# Tuning a nanobody against an actinomycete carrier domain

The target, a carrier domain-containing protein from Actinomycetes: MSNDVELEIMRYLESEFEDSGIDRCADIFALGYVNSLFALELVTFVERRFDITIGTDDLDLDNFRSVEAMARLVGTIRAAAGR

The starting nanobody: EVQLLESGGGLVQAGDSLRLSCAASGRTDSIKITGWFRQAPGKEREFVAAILWVIGLKYYADSVKGRFTISRDNAKNTVYLQMNSLKPEDTAIYYCAADDNENAPNPDDLENADYWGQGTQVTVSS

The two are predicted to dock like this:
């Protein structure tokens, strides 16, 4: 896992929420930052920024609850694709 | 107004599979999230799984992860719960729930949903 992935996700979220210092492990859904429309934008951001395809089996909320979780998903998908 | 109808329950043995269906009717274009709860006799109703309609983002209770799969068919306004490797502790009435509140910040809050089905019984014998 690259810390660069976490940093980019964190910058995106801080820009979208206008909130600095979002903890990398914080559950952004429980904190009230995410509604259903933003969930679509978030998945789209991750796919496009990191050039991956998030399949149906990976569309699990736990993969998107935190910066750390999203970064872990990116790494898993890249490894499976033999990046 | 939204109406939810569950089906697919029954009596099975431990290790078996079942697929539950939740068919929505009425003003279904407003539904943002659909999910499943269950209630065993003498216990509080507990969350099982949910799916967001727009993106298909799914969430599962820890007790069912790896065994249950939630899915949707938007053309039929139907949500499915595929239950594999069933255990006696999965015995319960399973309820479908849906909500049109797009501002719901967490699918776990679905327990306060506006629309509920009548329930379908699942019984798993040892």

The site comprised a helical surface of the target, including Phe29, Ser36, Leu40, Val43, Leu61 and Asp62, and neighbouring loop residues such as Asn35 and Leu59. The nanobody engaged it through CDR2, CDR3 and framework Lys65. Numbering is sequential along each chain, with no antibody scheme applied.

All structures and binding outcomes here were predicted by computation, not measured in an assay. Each variant was built on and compared with the best design so far, called the reference.

## 1. G56N

Gly56 in CDR2 only grazed target Leu59. The substitution was predicted to be tolerated, without gain, and the starting design remained the reference. Asn56 was equally peripheral, which probably explains the indifference.

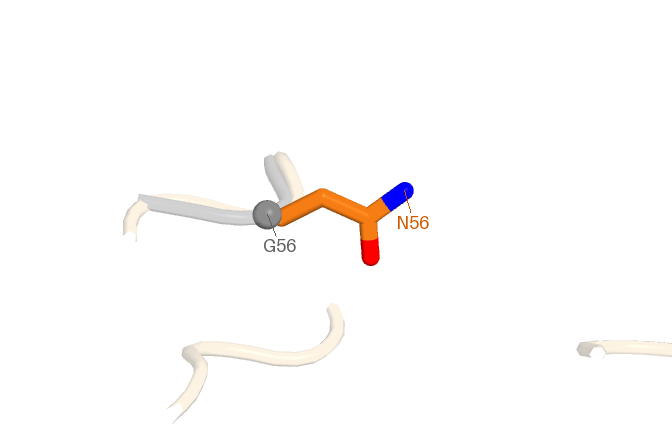
G56N, with no target residue near enough to draw; close-ups show old side chains in gray, new ones in orange and target residues in blue. Throughout, dashed lines are the polar contacts of just the one model drawn; some don't hold up in repeat predictions, and the text doesn't count them.

## 2. I55E

Ile55 in CDR2 rested against target Leu40 and Val43. The variant was expected to be a weaker binder and was dropped. It could not be placed reliably, plausibly because this hydrocarbon patch offers a carboxylate nothing in exchange for lost water.

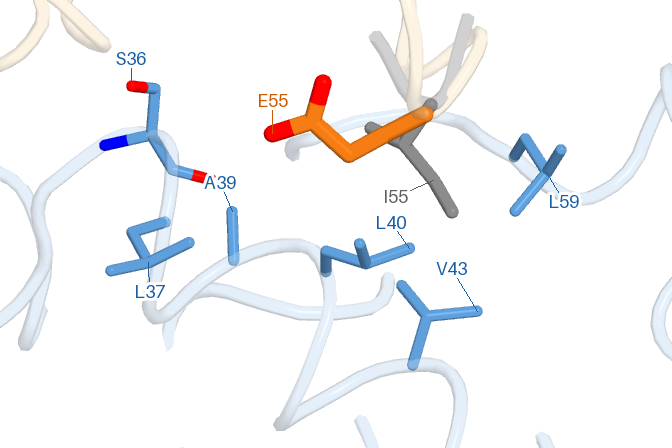
I55E beside target Ala39, Leu40 and Val43.

## 3. D108Y

Asp108 in CDR3 had no lasting contact with the target. Tyrosine was predicted to be advantageous, giving a new reference. It hydrogen-bonded to target Asp27 and Arg65 and packed against Asp27, Phe29, Ala30 and Leu61. The binder's Lys58 and Asn106 gained hydrogen bonds to target backbone, while Glu102 lost its bond to target Ser36. A long ring with a polar tip probably suited this mixed surface.

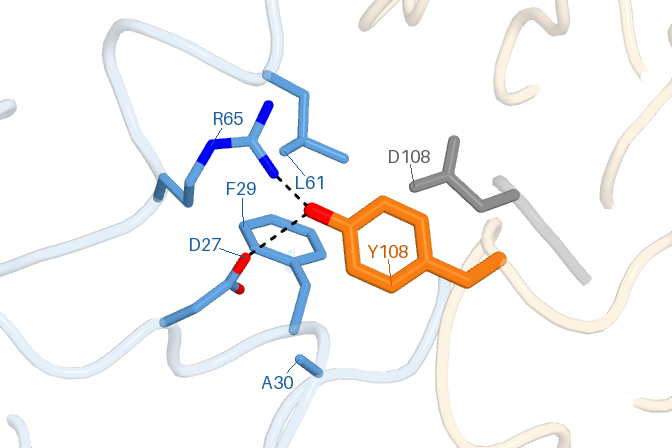
D108Y with target Asp27, Phe29, Ala30, Leu61 and Arg65.

## 4. E102D, A104P, P105I

In CDR3, Glu102 and Ala104 brushed target Asn35, while Pro105 lightly touched target Phe29, Gly32, Val34 and Asn35. Expected to be a stronger binder, this variant became the reference.

The Asp102 backbone hydrogen-bonded to target Asn35, and Pro104 settled on target Gly32. Ile105 packed against target Phe29, Val34 and Asn35 and paired its backbone with that of Val34, perhaps using the amide hydrogen that proline lacks. The binder's Asn106 and Tyr108 lost their bonds to target Phe29 and Asp27, respectively. No single substitution could be credited.

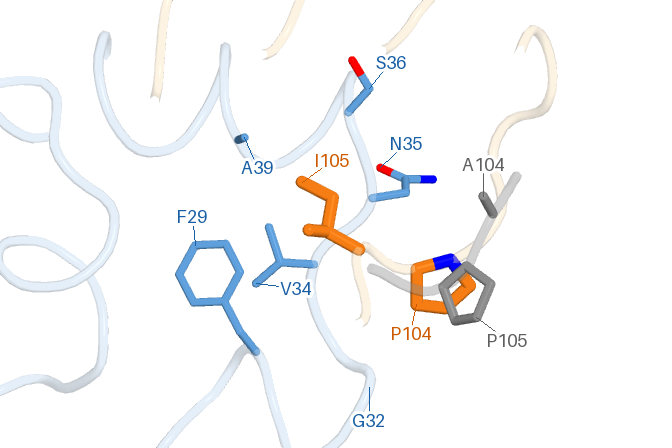
P105I and A104P near target Phe29, Gly32, Val34 and Asn35, with the old binder overlaid on the new pose.

## 5. L57K

Leu57 in CDR2 lay among target Phe29, Leu59, Asp60, Leu61 and Phe64. Lysine was predicted to be severely damaging and was rejected. No dependable pose emerged, and the likely cost was burying a charge among these mostly nonpolar residues.

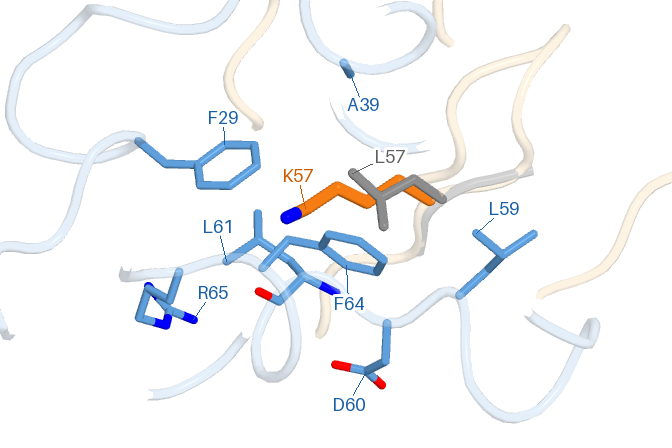
L57K overlaid on the earlier design's pose, near target Phe29, Leu59, Leu61 and Phe64.

## 6. D102L

Asp102 in CDR3 bonded through its backbone to target Asn35. A much weaker binder was expected, so aspartate stayed. Leu102 made no steady contact, and packing was lost between binder Ile55 and target Val43 and between binder Ile105 and target Val34. Since the original bond used backbone, aspartate may have helped indirectly by shaping the loop.

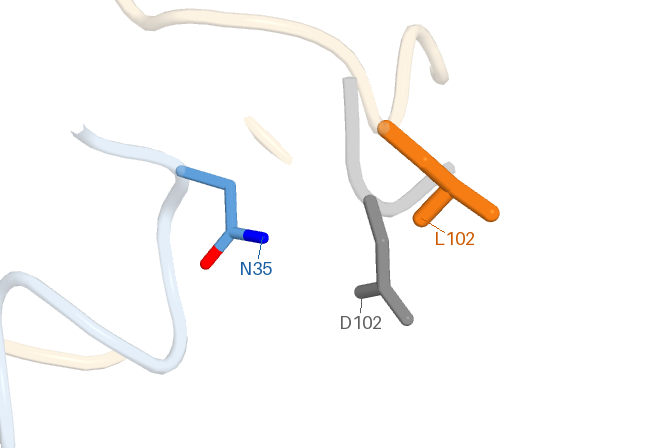
D102L beside target Asn35.

## 7. L52I, I55V, G56N, N103G

In CDR2, Leu52 skimmed target Ser36 and Ala39, Ile55 packed on target Leu40 and Val43, and Gly56 grazed target Leu59. Asn103 in CDR3 just reached target Asn35. The combination was predicted to be advantageous and became the reference.

Ile52 now packed on target Ser36, Val55 kept isoleucine's partners, and Asn56 and Gly103 remained marginal. Binder Val54 also reached target Ser36 and Lys65 gained a salt bridge with target Asp60, though Ile105 lost its packing on target Val34. CDR2 may have seated more closely, but only G56N had been tried alone, and it had been neutral.

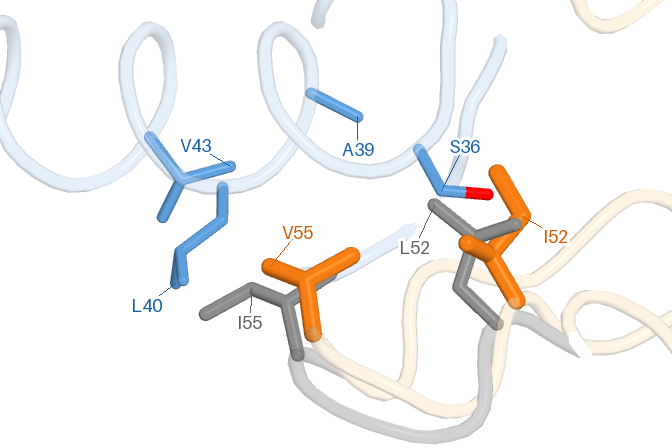
I55V and L52I against target Ser36, Ala39, Leu40 and Val43.

## 8. L57M

Leu57 still occupied the patch formed by target Phe29, Leu59, Asp60, Leu61 and Phe64. Methionine was predicted to be tolerated but no better, leaving the reference unchanged. It retained packing on target Phe29, Leu61 and Phe64, suggesting that hydrophobic character mattered more than exact shape.

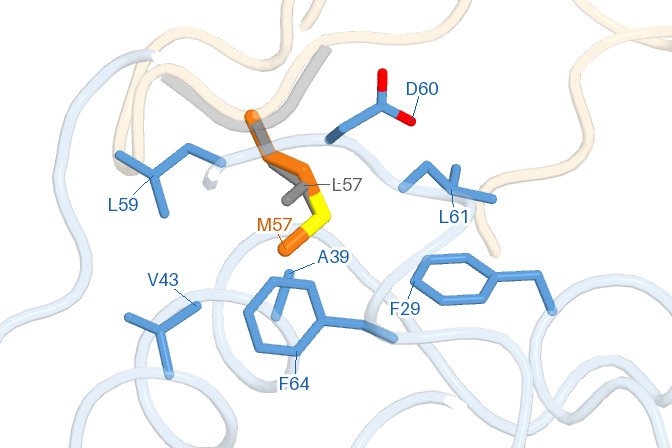
L57M among target Phe29, Leu59, Leu61 and Phe64.

## 9. P104R

Pro104 in CDR3 sat on target Gly32. With arginine, the nanobody was expected to be a weaker binder, and proline was kept. Arg104 found no steady partner, and binder Ile105 lost its backbone bond to target Val34. New bonds from binder Asp102 to target Ser36 apparently did not compensate. Proline may have braced this turn.

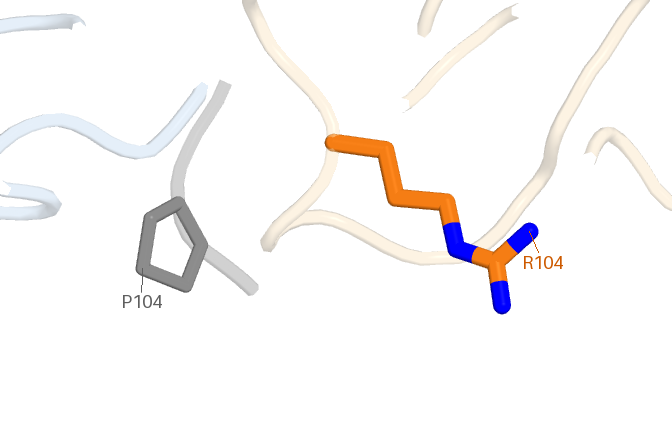
P104R, with the old binder overlaid on the new pose and no target residue near enough to draw.

## 10. D99V

Asp99, near the start of CDR3, made no persistent target contact. Valine was predicted to be advantageous and entered the reference. It made no steady contact either, but binder Asp102 regained its backbone bond to target Asn35, Ile105 again packed on target Val34, and Pro107 packed on target Phe29. The effect was presumably indirect, through loop conformation.

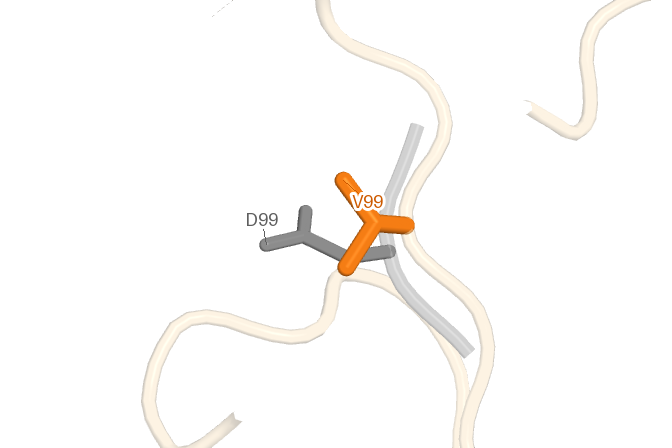
D99V, with no target residue near enough to draw.

## 11. G103A

Gly103 in CDR3 only brushed target Asn35. Alanine was predicted to be tolerated, with no benefit, and was not adopted. It stayed at the margin, where a methyl group probably mattered little. Binder Lys65 lost its bridge to target Asp60, and Tyr108 lost a bond to target Asp27 that had since re-formed, without evident cost.

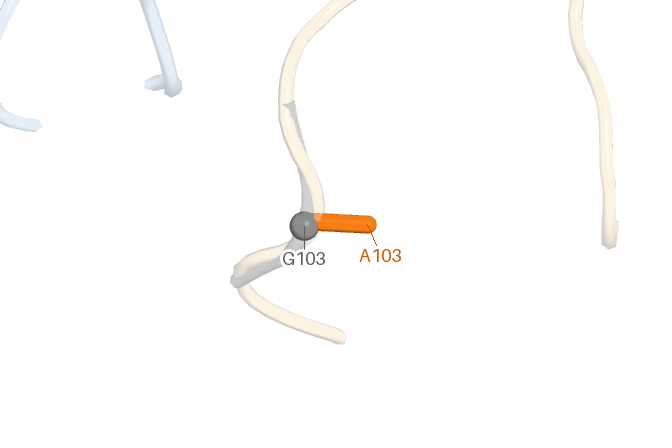
G103A, with no target residue near enough to draw.

## 12. V55P, K58G, Y59W, Y108F

In CDR2, Val55 packed on target Leu40 and Val43, and Tyr59 on target Leu61. Lys58 hydrogen-bonded to the backbone of target Thr56 and paired its own backbone with target Leu59 and Leu61. Tyr108 in CDR3 bonded to target Asp27. Together the substitutions were predicted to be highly damaging and were discarded.

Pro55 and Trp59 kept their predecessors' packing, Pro55 adding target Ala39. Gly58 preserved only the backbone pairing, and Phe108, lacking a hydroxyl, merely grazed target Arg65. Binder Val54, Leu57 and Ile105 also lost some packing. Missing hydrogen bonds and altered backbone flexibility could both have contributed.

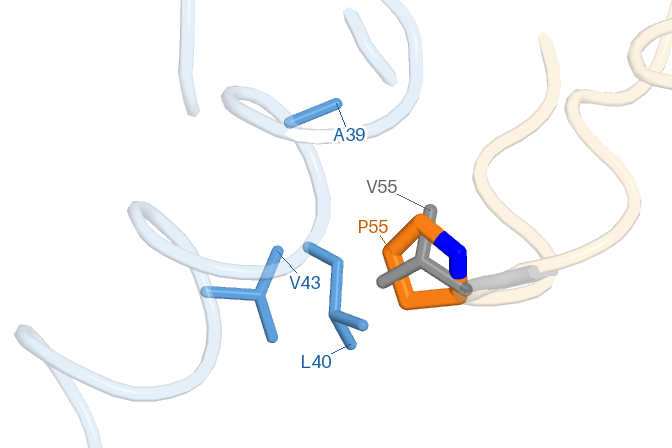
V55P against target Ala39, Leu40 and Val43.

## 13. I105L

Ile105 in CDR3 packed on target Phe29, Val34 and Asn35, with a backbone bond to Val34. The leucine variant was expected to be a far weaker binder and was set aside. Leu105 kept these contacts and added target Ser36, but binder Asp102 lost its bond to target Asn35 and Pro107 lost its packing on target Phe29 and Ala30. Isoleucine's branching near the backbone may have kept its neighbours in position.

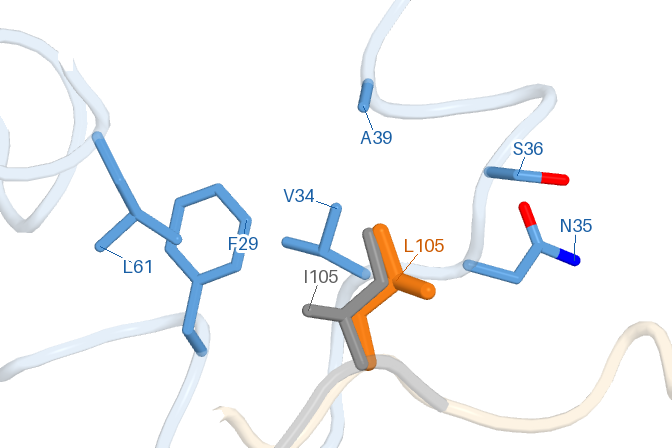
I105L with target Phe29, Val34, Asn35 and Ser36.

## 14. I33V, N56R, P104L

Ile33 in CDR1 grazed target Ser36, Asn56 in CDR2 grazed target Leu59, and Pro104 in CDR3 packed on target Gly32. The prediction was for severe damage, so the reference stood.

Val33 lost touch, Arg56 stayed peripheral, and Leu104 spread over target Gly32, Val34 and Asn35. Binder Val55, Lys58 and Ile105 gained some packing, but Asp102 lost its bond to target Asn35, Ile105 its packing on target Val34, and Pro107 its packing on target Ala30. Removing proline may have disturbed the loop, though its effect was not isolated.

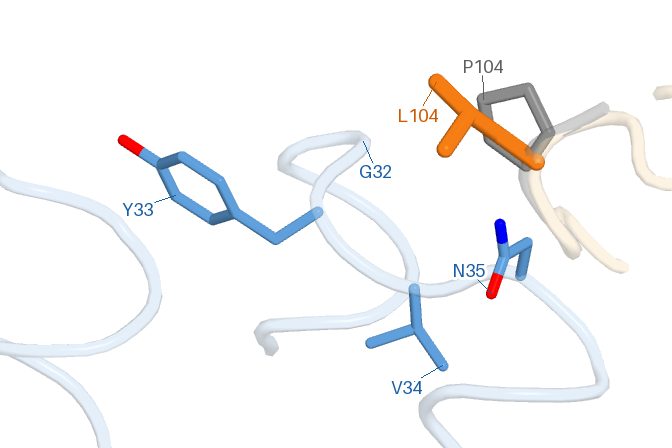
P104L beside target Gly32, Tyr33, Val34 and Asn35.

## 15. V54I, I105W, Y108W

Val54 in CDR2 contacted target Ser36 and Leu40. In CDR3, Ile105 packed on target Phe29, Val34 and Asn35, and Tyr108 bonded to target Asp27. This variant was expected to be a weaker binder and was not kept.

Ile54 retained valine's contacts, Trp105 kept only the backbone bond to target Val34, and Trp108 traded the hydrogen bond for packing on target Ala30. Binder Asp102 gained contacts with target Asn35 and Ser36, while Pro104 and Pro107 lost packing. The bulky rings may have displaced CDR3.

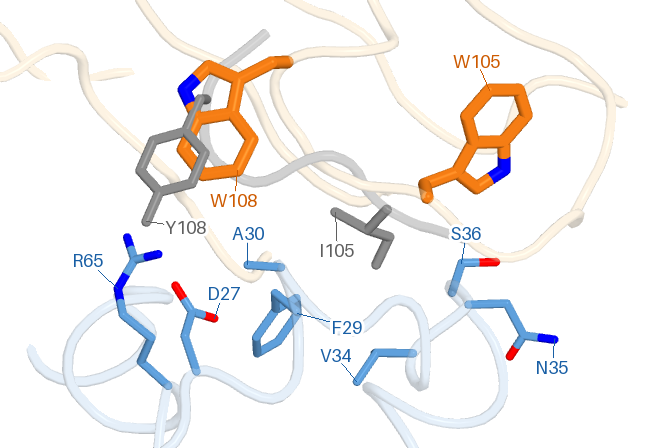
I105W and Y108W near target Asp27, Phe29, Ala30 and Val34.

## 16. Y59H

Tyr59 in CDR2 leaned on target Leu61. Histidine was predicted to be tolerated, and with no gain the reference kept tyrosine. The smaller ring preserved the contact and apparently sufficed. Binder Tyr108 gained a bond to target Arg65, while Pro107 lost its packing on target Ala30.

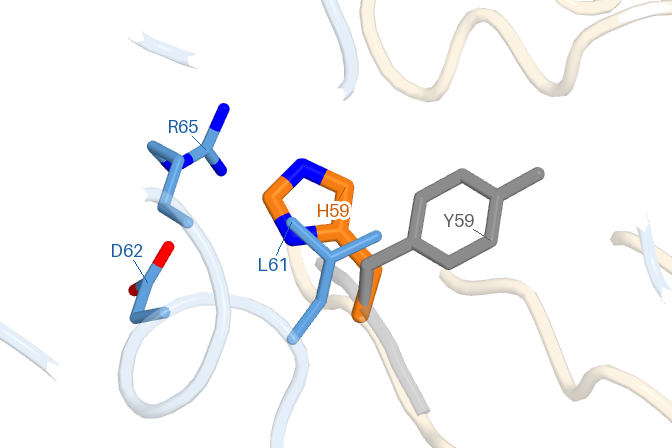
Y59H near target Leu61, Asp62 and Arg65.

## 17. K58L

Lys58 in CDR2 bonded to the backbone of target Thr56 and paired its main chain with target Leu59 and Leu61. Leucine was predicted to be strongly damaging and was rejected. The pairing survived, but the Thr56 bond disappeared, suggesting that lysine's amino group mattered. Binder Tyr59 gained packing on target Arg65, while Pro107 and Tyr108 lost their contacts with target Ala30 and Asp27, respectively.

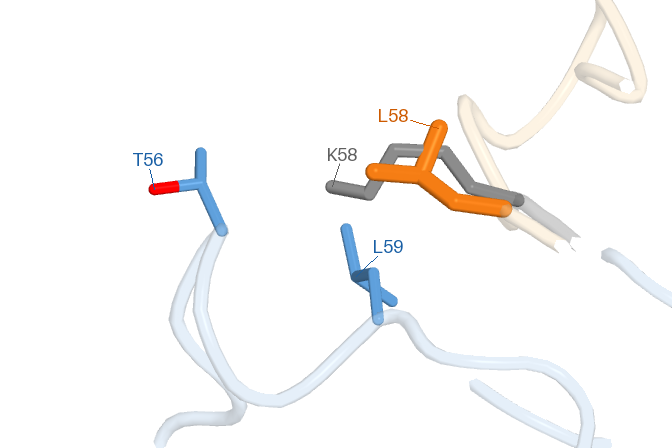
K58L beside target Thr56 and Leu59.

## 18. P104E

Pro104 in CDR3 rested on target Gly32. Glutamate was expected to give a weaker binder and was not retained. It still reached target Gly32, but binder Lys65, Asp102 and Pro107 lost contacts with target Asp60, Asn35 and Ala30, respectively. With both charges disfavored here, proline's rigidity seemed the likelier asset.

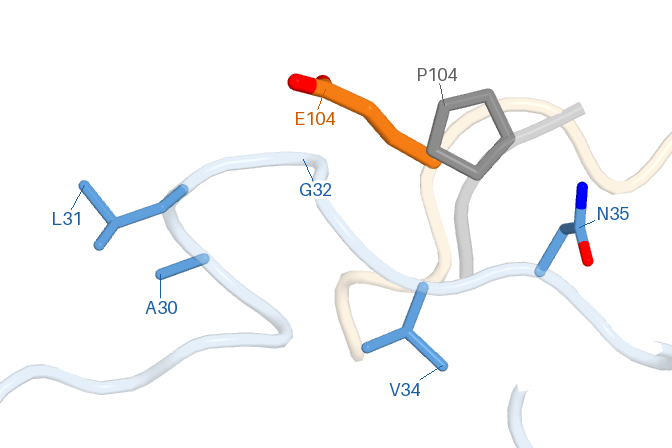
P104E near target Gly32, Val34 and Asn35.

## The final design and what the target favored

Variant 10 was the best overall, carrying L52I, I55V, G56N, D99V, E102D, N103G, A104P, P105I and D108Y. Its interface was modelled with confidence, and it was expected to be a far stronger binder than the start.

Final sequence: EVQLLESGGGLVQAGDSLRLSCAASGRTDSIKITGWFRQAPGKEREFVAAIIWVVNLKYYADSVKGRFTISRDNAKNTVYLQMNSLKPEDTAIYYCAAVDNDGPINPYDLENADYWGQGTQVTVSS

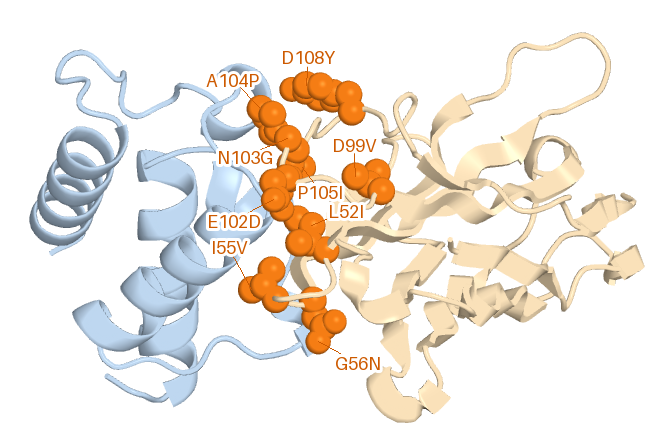
The final complex, with the target in pale blue, the binder in pale orange and side chains that differ from the start as orange spheres.

In CDR2, the predictions favored compact hydrophobic residues at 52, 54 and 55 against target Ser36, Leu40 and Val43, and leucine or methionine at 57 against target Phe29, Leu61 and Phe64. Lysine was preferred at 58, reaching target Thr56 while its backbone paired with target Leu59 and Leu61. Tyrosine or histidine served at 59, and framework Lys65 met target Asp60 and Asp62.

In CDR3, they favored valine at 99, apparently as loop support, followed by Asp102, Pro104 and Ile105 along the target's Gly32 to Asn35 loop. Pro107 covered target Phe29, Ala30 and Leu61, and Tyr108 offered a hydroxyl to target Asp27. Binder positions 56 and 103 accepted the modest changes tried alone.

The predictions argued against glutamate at 55, lysine at 57, leucine at 58 or 102, and replacing Pro104 or Ile105. Extra contacts at one CDR3 position were no advantage when its neighbours lost theirs.